The target was the beta subunit of integration host factor from Treponema, a bacterial DNA-bending protein. The site covered a mostly helical surface, with adjoining loops and strands.

Target sequence: MKKNVTKNDLVDSIAKNVDCERKVIQAVVDSFLEEVKHSLSKGNTIELRGFGTFSNKLRNGRISARNPKTGEKITEPIAPHYVAAFKSGKELSEALSKLKVTADEKK

The starting design was an 86-residue minibinder: GSSSFRLQGYLSPLNEADRISLLALALSFLIRLSTMRSEGGERERMRRARRRTRAEAEASGVSPRVRRAFEELIDAFERQAERRSS

In silico complex, binder last:
Amino acid sequence: MKKNVTKNDLVDSIAKNVDCERKVIQAVVDSFLEEVKHSLSKGNTIELRGFGTFSNKLRNGRISARNPKTGEKITEPIAPHYVAAFKSGKELSEALSKLKVTADEKK
Amino acid sequence: GSSSFRLQGYLSPLNEADRISLLALALSFLIRLSTMRSEGGERERMRRARRRTRAEAEASGVSPRVRRAFEELIDAFERQAERRSS
């Protein structure tokens, strides 16, 4: 069964096997995520060699769609906006290629 | 207290990119330390994790300033670990 791993799960996993205070490990994790978030919010790209690249990706949005017979609005418009994006580096991509793919997950 | 580890002291002298680099190296070190197996005990795990992360820093081309900050930060982690084991 695939598991949804949280930040607390990651901190606890590290803390279980090291002699650092949990609050120190928590501070490192929290500070890293805040710095990444802050930098992405400025429009920066963050390249972490050996892992991957965080960046902003522009999504074009869409205009309202209308029923051509009634004129009724079918969908709400979505303005162009940025979303966070991540691209795996070589090592991570290679590791992911080894994951088993089940029949339910195939297209 | 006055003996508490203070992460901000290692971060505040660095610019944004260097702070991210240092924190990434710190996480890599902690993760390696937490997952490594070593029959030489905890001090040997510490030395191996540190060596591997130092090699990662060199391969990534981080600045000498980040590399120095990393070594100072790991020294602080080691001091904290010794206090907890005493």

All structures and effects on binding came from a computer model, and none was measured. Each mutant was compared with the parent sequence, meaning the best design up to that point.

The first mutant combined L to R at position 23, L to V at position 27 and A to V at position 59. Both leucines, in the binder's second helix, lay against target V28 and F32, while A59 made a backbone hydrogen bond to target R49. The modelled interface deteriorated sharply, and no reliable pose emerged. Burying a charge and shortening a neighbouring side chain probably suited this hydrophobic patch poorly.

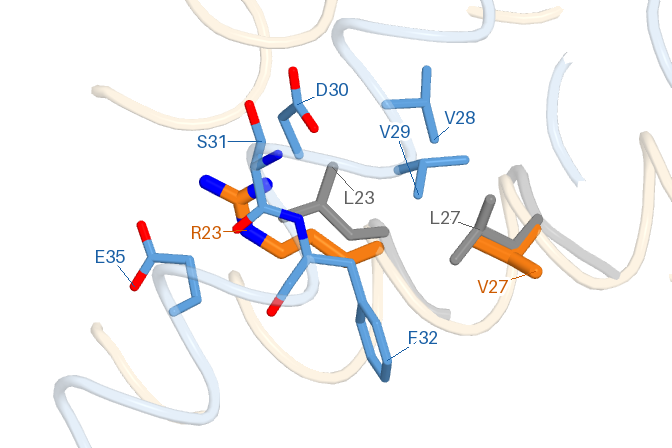
L to R at position 23 and L to V at position 27 are overlaid on the parent's pose near target V28 and F32, with old side chains gray, new ones orange and target residues blue. Each close-up shows one of several predicted models, with close polar atoms joined by dashes; only those that persist from model to model count as bonds in the text.

Next came E to F at position 42 and Q to E at position 80. Binder E42 sat near the like-charged target D19, and Q80 hydrogen-bonded to the backbone of target E21. This mutant was predicted to bind more weakly. F42 rested on target V18 and D19, but E80 had no lasting contact, perhaps because target E21 repelled it.

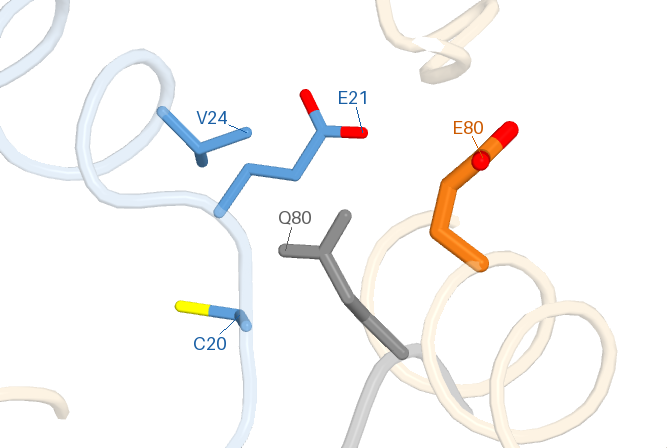
Q to E at position 80 is shown beside target C20, E21 and V24.

Another mutant carried L to M at position 23, S to N at position 60 and Q to D at position 80. The old residues, respectively, sat among target V28, S31, F32 and E35, grazed target R49, and touched target E21. Predicted binding fell steeply, leaving the pose uncertain. A more flexible methionine or an acid near target E21 could have been responsible.

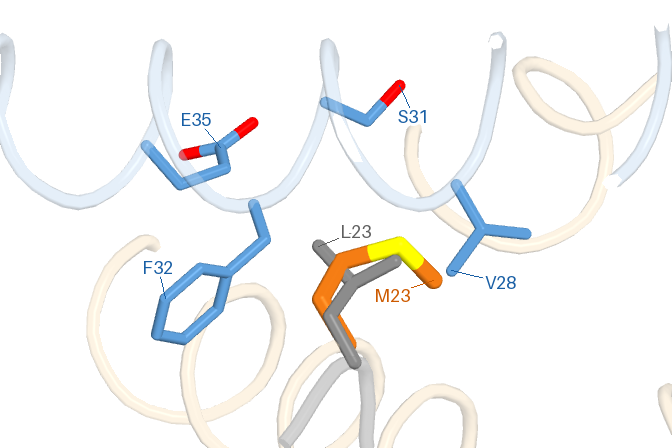
L to M at position 23 appears among target V28, S31, F32 and E35.

S to A at position 21 was paired with F to L at position 77. Binder S21 had no regular partner, while F77, in the fourth helix, leaned on target C20 and V24. The modelled interface was essentially unchanged, and the parent sequence stayed. L77 only brushed those residues, suggesting that the ring was dispensable.

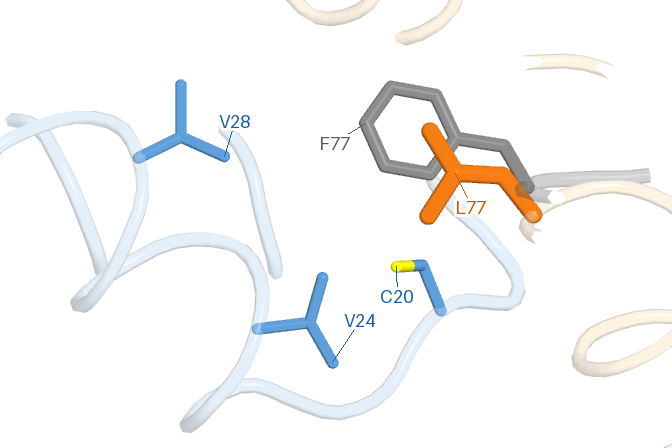
F to L at position 77 is drawn with target C20, V24 and V28.

A to R at position 24 then accompanied Q to E at position 80. Binder A24 lightly touched target F32 and L48, and Q80 bonded to target E21. The pair was predicted to diminish binding. R24 reached target L48 and R49, hydrogen-bonding to the latter's backbone, but binder L23 lost its packing on target V28. E80 sat near target E21, again suggesting repulsion.

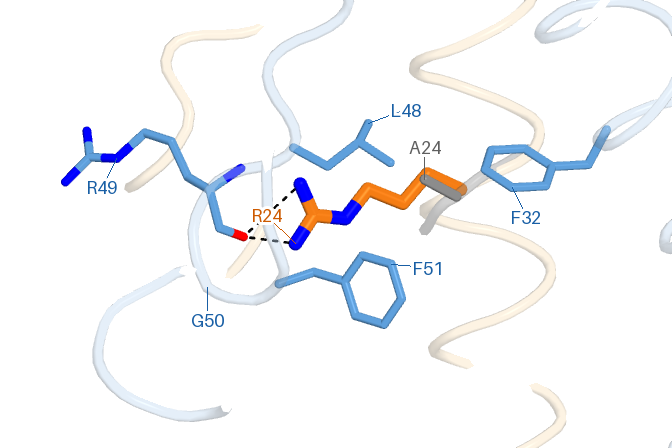
A to R at position 24 is shown near target F32, L48 and R49.

The following edits were L to F at position 7, I to T at position 20 and A to L at position 26. Binder L7 contacted target A27 and V28, I20 met target E35 and I46, and A26 skimmed target V28. The modelled interface deteriorated greatly, with no dependable placement. Crowding near target V28 and lost hydrophobic surface at position 20 were both plausible causes.

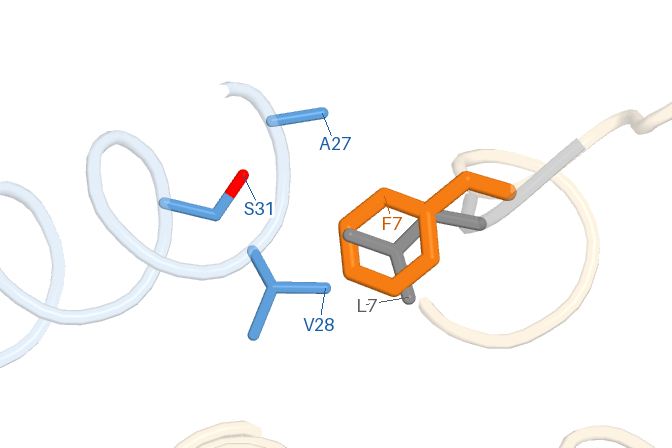
L to F at position 7 appears with target A27, V28 and S31.

F to S at position 5 came with L to M at position 30 and R to N at position 84. Binder F5 rested on target V24, L30 on target V28, and R84 on target D19 and C20. Much weaker binding was predicted. Without a trustworthy pose the cause stayed unclear, though an aromatic contact and a positive charge had both been removed.

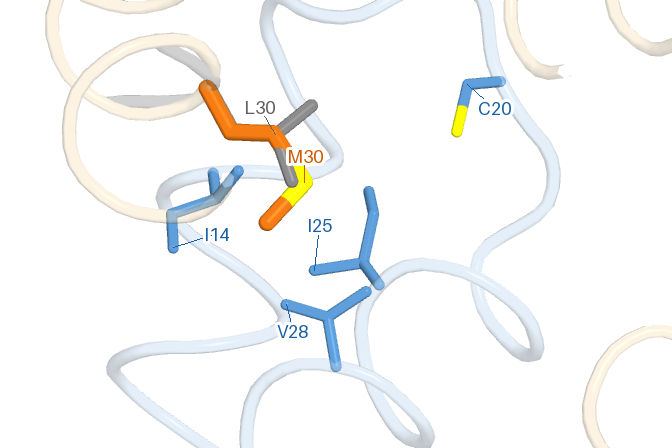
L to M at position 30 is drawn near target I14, I25 and V28.

Another pair was L to H at position 11 and L to F at position 23. Binder L11 scarcely reached target S31, whereas L23 nestled against target V28 and F32. These edits were predicted to diminish binding severely, and no clear pose resulted. Phenylalanine may have been too bulky, although the histidine's effect could not be separated.

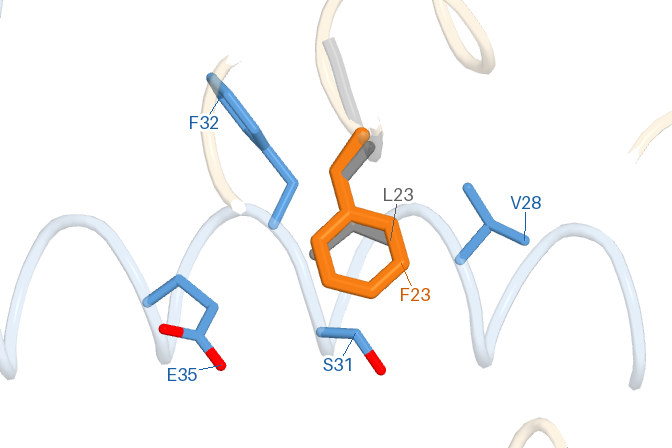
L to F at position 23 is shown with target V28, S31, F32 and E35.

The next mutant had L to V at position 7, E to Q at position 16 and Q to V at position 80. Binder E16 hydrogen-bonded to target S39 and formed a salt bridge with target K42; L7 touched target A27 and V28, and Q80 target E21. The modelled interface deteriorated badly and yielded no settled pose. Glutamine cannot form a salt bridge, which was one possible cost among several.

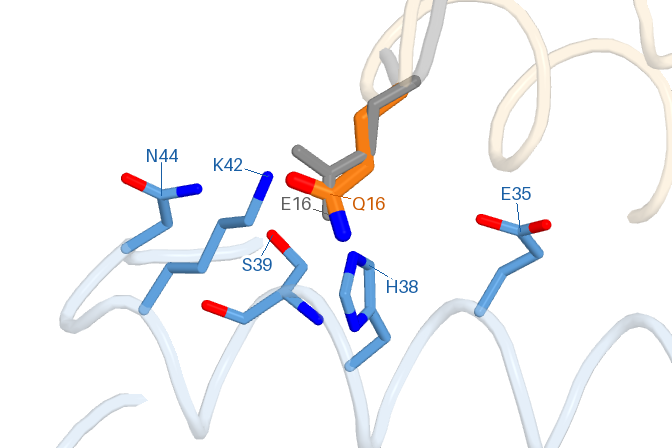
E to Q at position 16 appears beside target E35, S39 and K42.

L to F at position 27, L to I at position 30 and R to A at position 84 followed. Both leucines met target V28, L27 also met target V29 and F32, and R84 bonded to the backbone of target D19. The mutant was predicted to bind far more weakly and could not be placed reliably. Side-chain shape may have mattered as well as hydrophobicity, though the arginine was lost too.

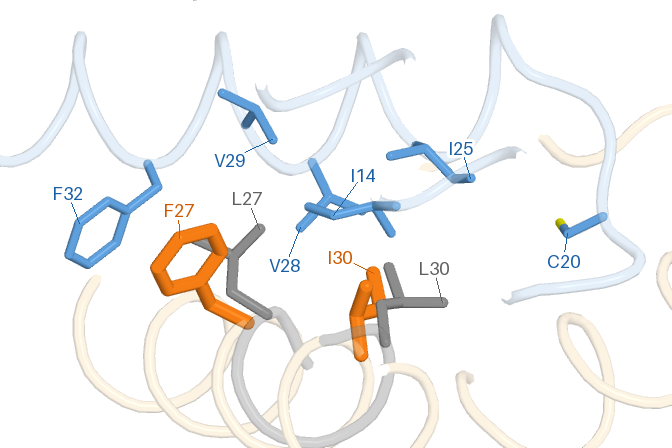
L to F at position 27 and L to I at position 30 are shown near target I25, V28, V29 and F32.

A to V at position 24 was combined with S to E at position 60 and S to R at position 85. Binder A24 grazed target F32 and L48, S60 grazed target R49, and S85 had no steady partner. The modelled interface improved, and this mutant became the parent sequence. Binder V24 packed against target F32, R85 formed a salt bridge with target D19, and E60 remained marginal. Either new contact could have explained the gain.

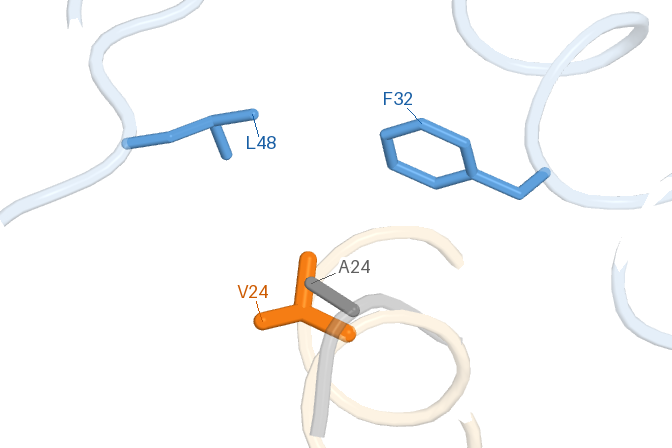
A to V at position 24 is drawn with target F32 and L48.

That parent received F to R at position 5, A to W at position 26 and E to D at position 42. Binder F5 lay on target V24, A26 just reached target V28, and E42 touched target D19. Predicted binding dropped drastically, with no credible pose. Tryptophan may not have fitted, or arginine may have disrupted a hydrophobic contact.

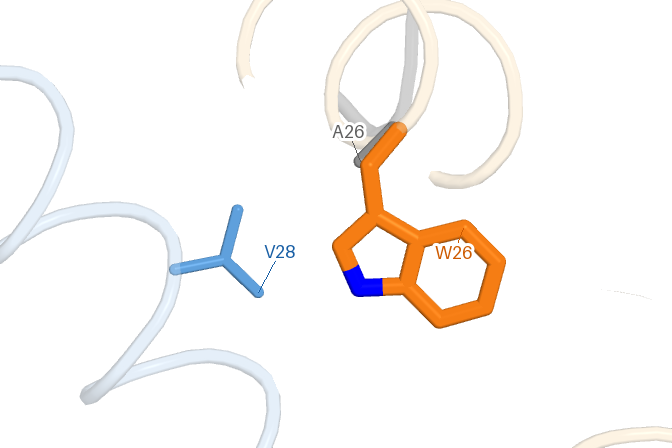
A to W at position 26 appears next to target V28.

L to F at position 7 returned, now with A to E at position 81. Binder L7 lay against target A27 and V28, while A81 brushed target D19. The modelled interface deteriorated. F7 added a contact with target S31 and E81 met target C20, so packing did not explain the loss. An extra acid near target D19 was a possible cause.

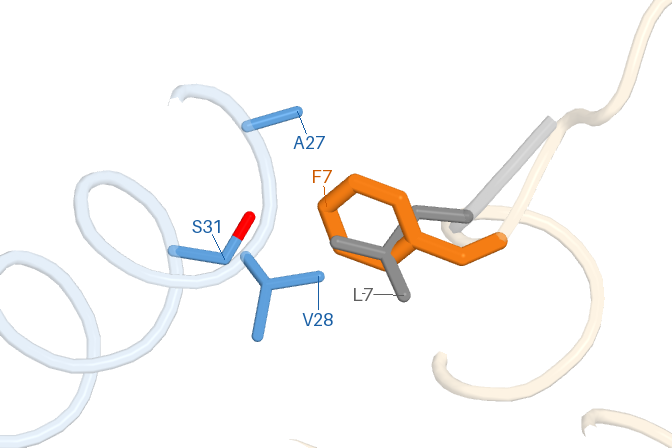
L to F at position 7 is shown beside target A27, V28 and S31.

F to W at position 5 was tested with R to K at position 84. Binder F5 touched target V24, and R84 now had a salt bridge to target D19 and contacts with target C20 and E21. Predicted binding held about level, and neither edit was kept. W5 still rested on target V24 and K84 touched target D19, so similar chemistry apparently sufficed.

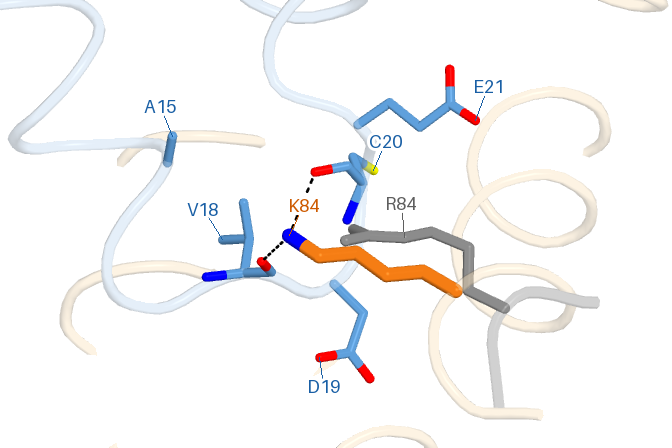
R to K at position 84 is drawn near target D19, C20 and E21.

Then came G to D at position 1, E to K at position 16 and I to L at position 20. Binder G1 skimmed target K23, E16 engaged target S39 and K42, and I20 met target E35 and I46. The edits were predicted to diminish binding greatly. D1 had no stable contact, and L20 lay on target F32 and I46. K16 paired with target E35 and touched target H38, which probably failed to replace the glutamate's bonds.

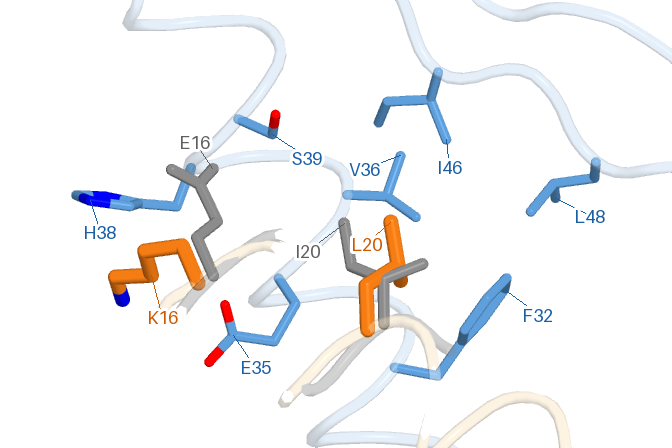
E to K at position 16 and I to L at position 20 appear with target F32, E35, H38, S39 and I46.

L to Q at position 33 accompanied a reversion, E to S at position 60. Binder L33 leaned on target V18, and E60 hardly touched target R49. The modelled interface fared about the same, so the parent sequence was retained. Q33 kept the contact and hydrogen-bonded to the backbone of target D19, while S60 had no regular partner. Both positions seemed tolerant.

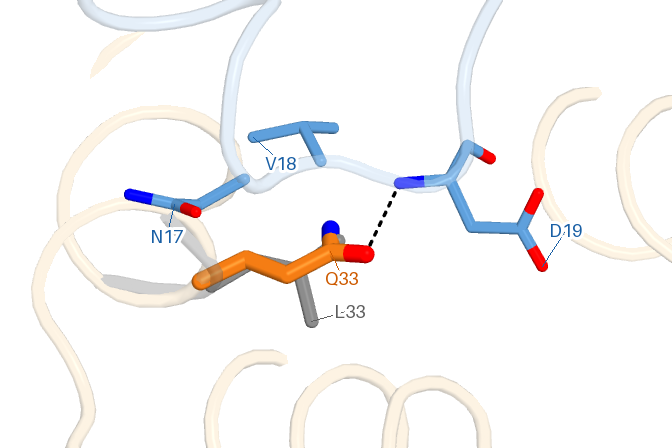
L to Q at position 33 is shown with target N17, V18 and D19.

E to D at position 71 was paired with F to L at position 77. Binder E71 made no lasting target contact, and F77 rested on target V24. The pair was predicted to boost binding, and both edits were kept. D71 stayed unengaged and L77 only grazed target C20 and V24, so contacts did not explain the gain. The same leucine had appeared in a neutral mutant, so it could not be credited alone.

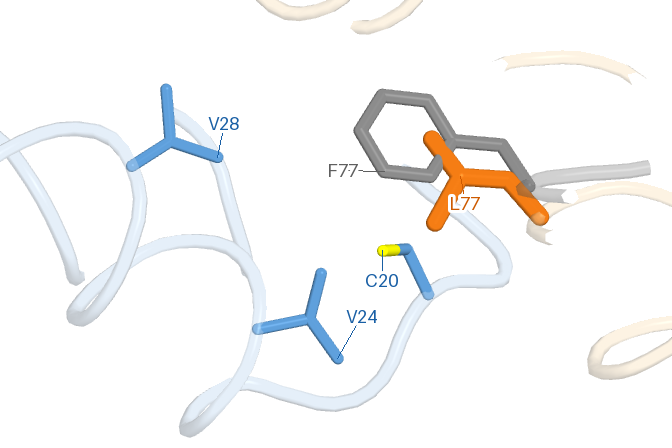
F to L at position 77 appears near target C20, V24 and V28.

This mutant was the best design overall, differing from the start by V24, E60, D71, L77 and R85: GSSSFRLQGYLSPLNEADRISLLVLALSFLIRLSTMRSEGGERERMRRARRRTRAEAEAEGVSPRVRRAFDELIDALERQAERRRS

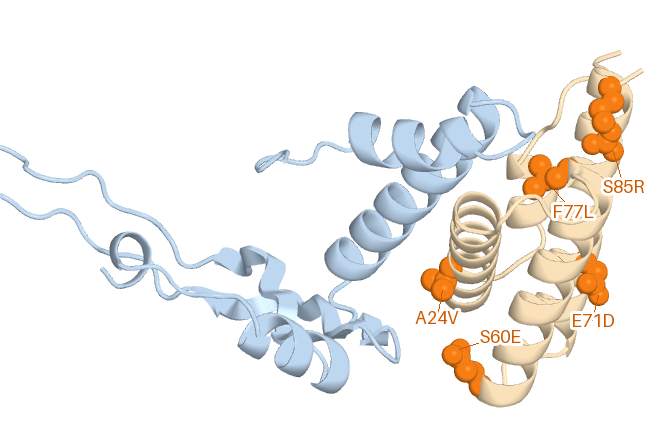
The final complex is shown with the target pale blue, the binder pale orange and side chains that differ from the start as orange spheres.

The predictions favored a hydrophobic face on the binder's second helix, with I20, L23, V24, L27 and L30 covering the region around target V28, F32 and I46. Binder L7 and an aromatic residue at position 5 flanked it. Complementary charges lay at either end: binder E16 by target S39 and K42, binder R19 by target E35, and positive side chains at positions 84 and 85 by target D19.

Because edits always came in groups, the cautions remained inferences. The predictions favored keeping the central leucines and the negative charge at position 16, and avoiding bulkier residues at positions 7 and 26, arginine at position 24, and acids at positions 80 and 81, beside the target's acidic loop.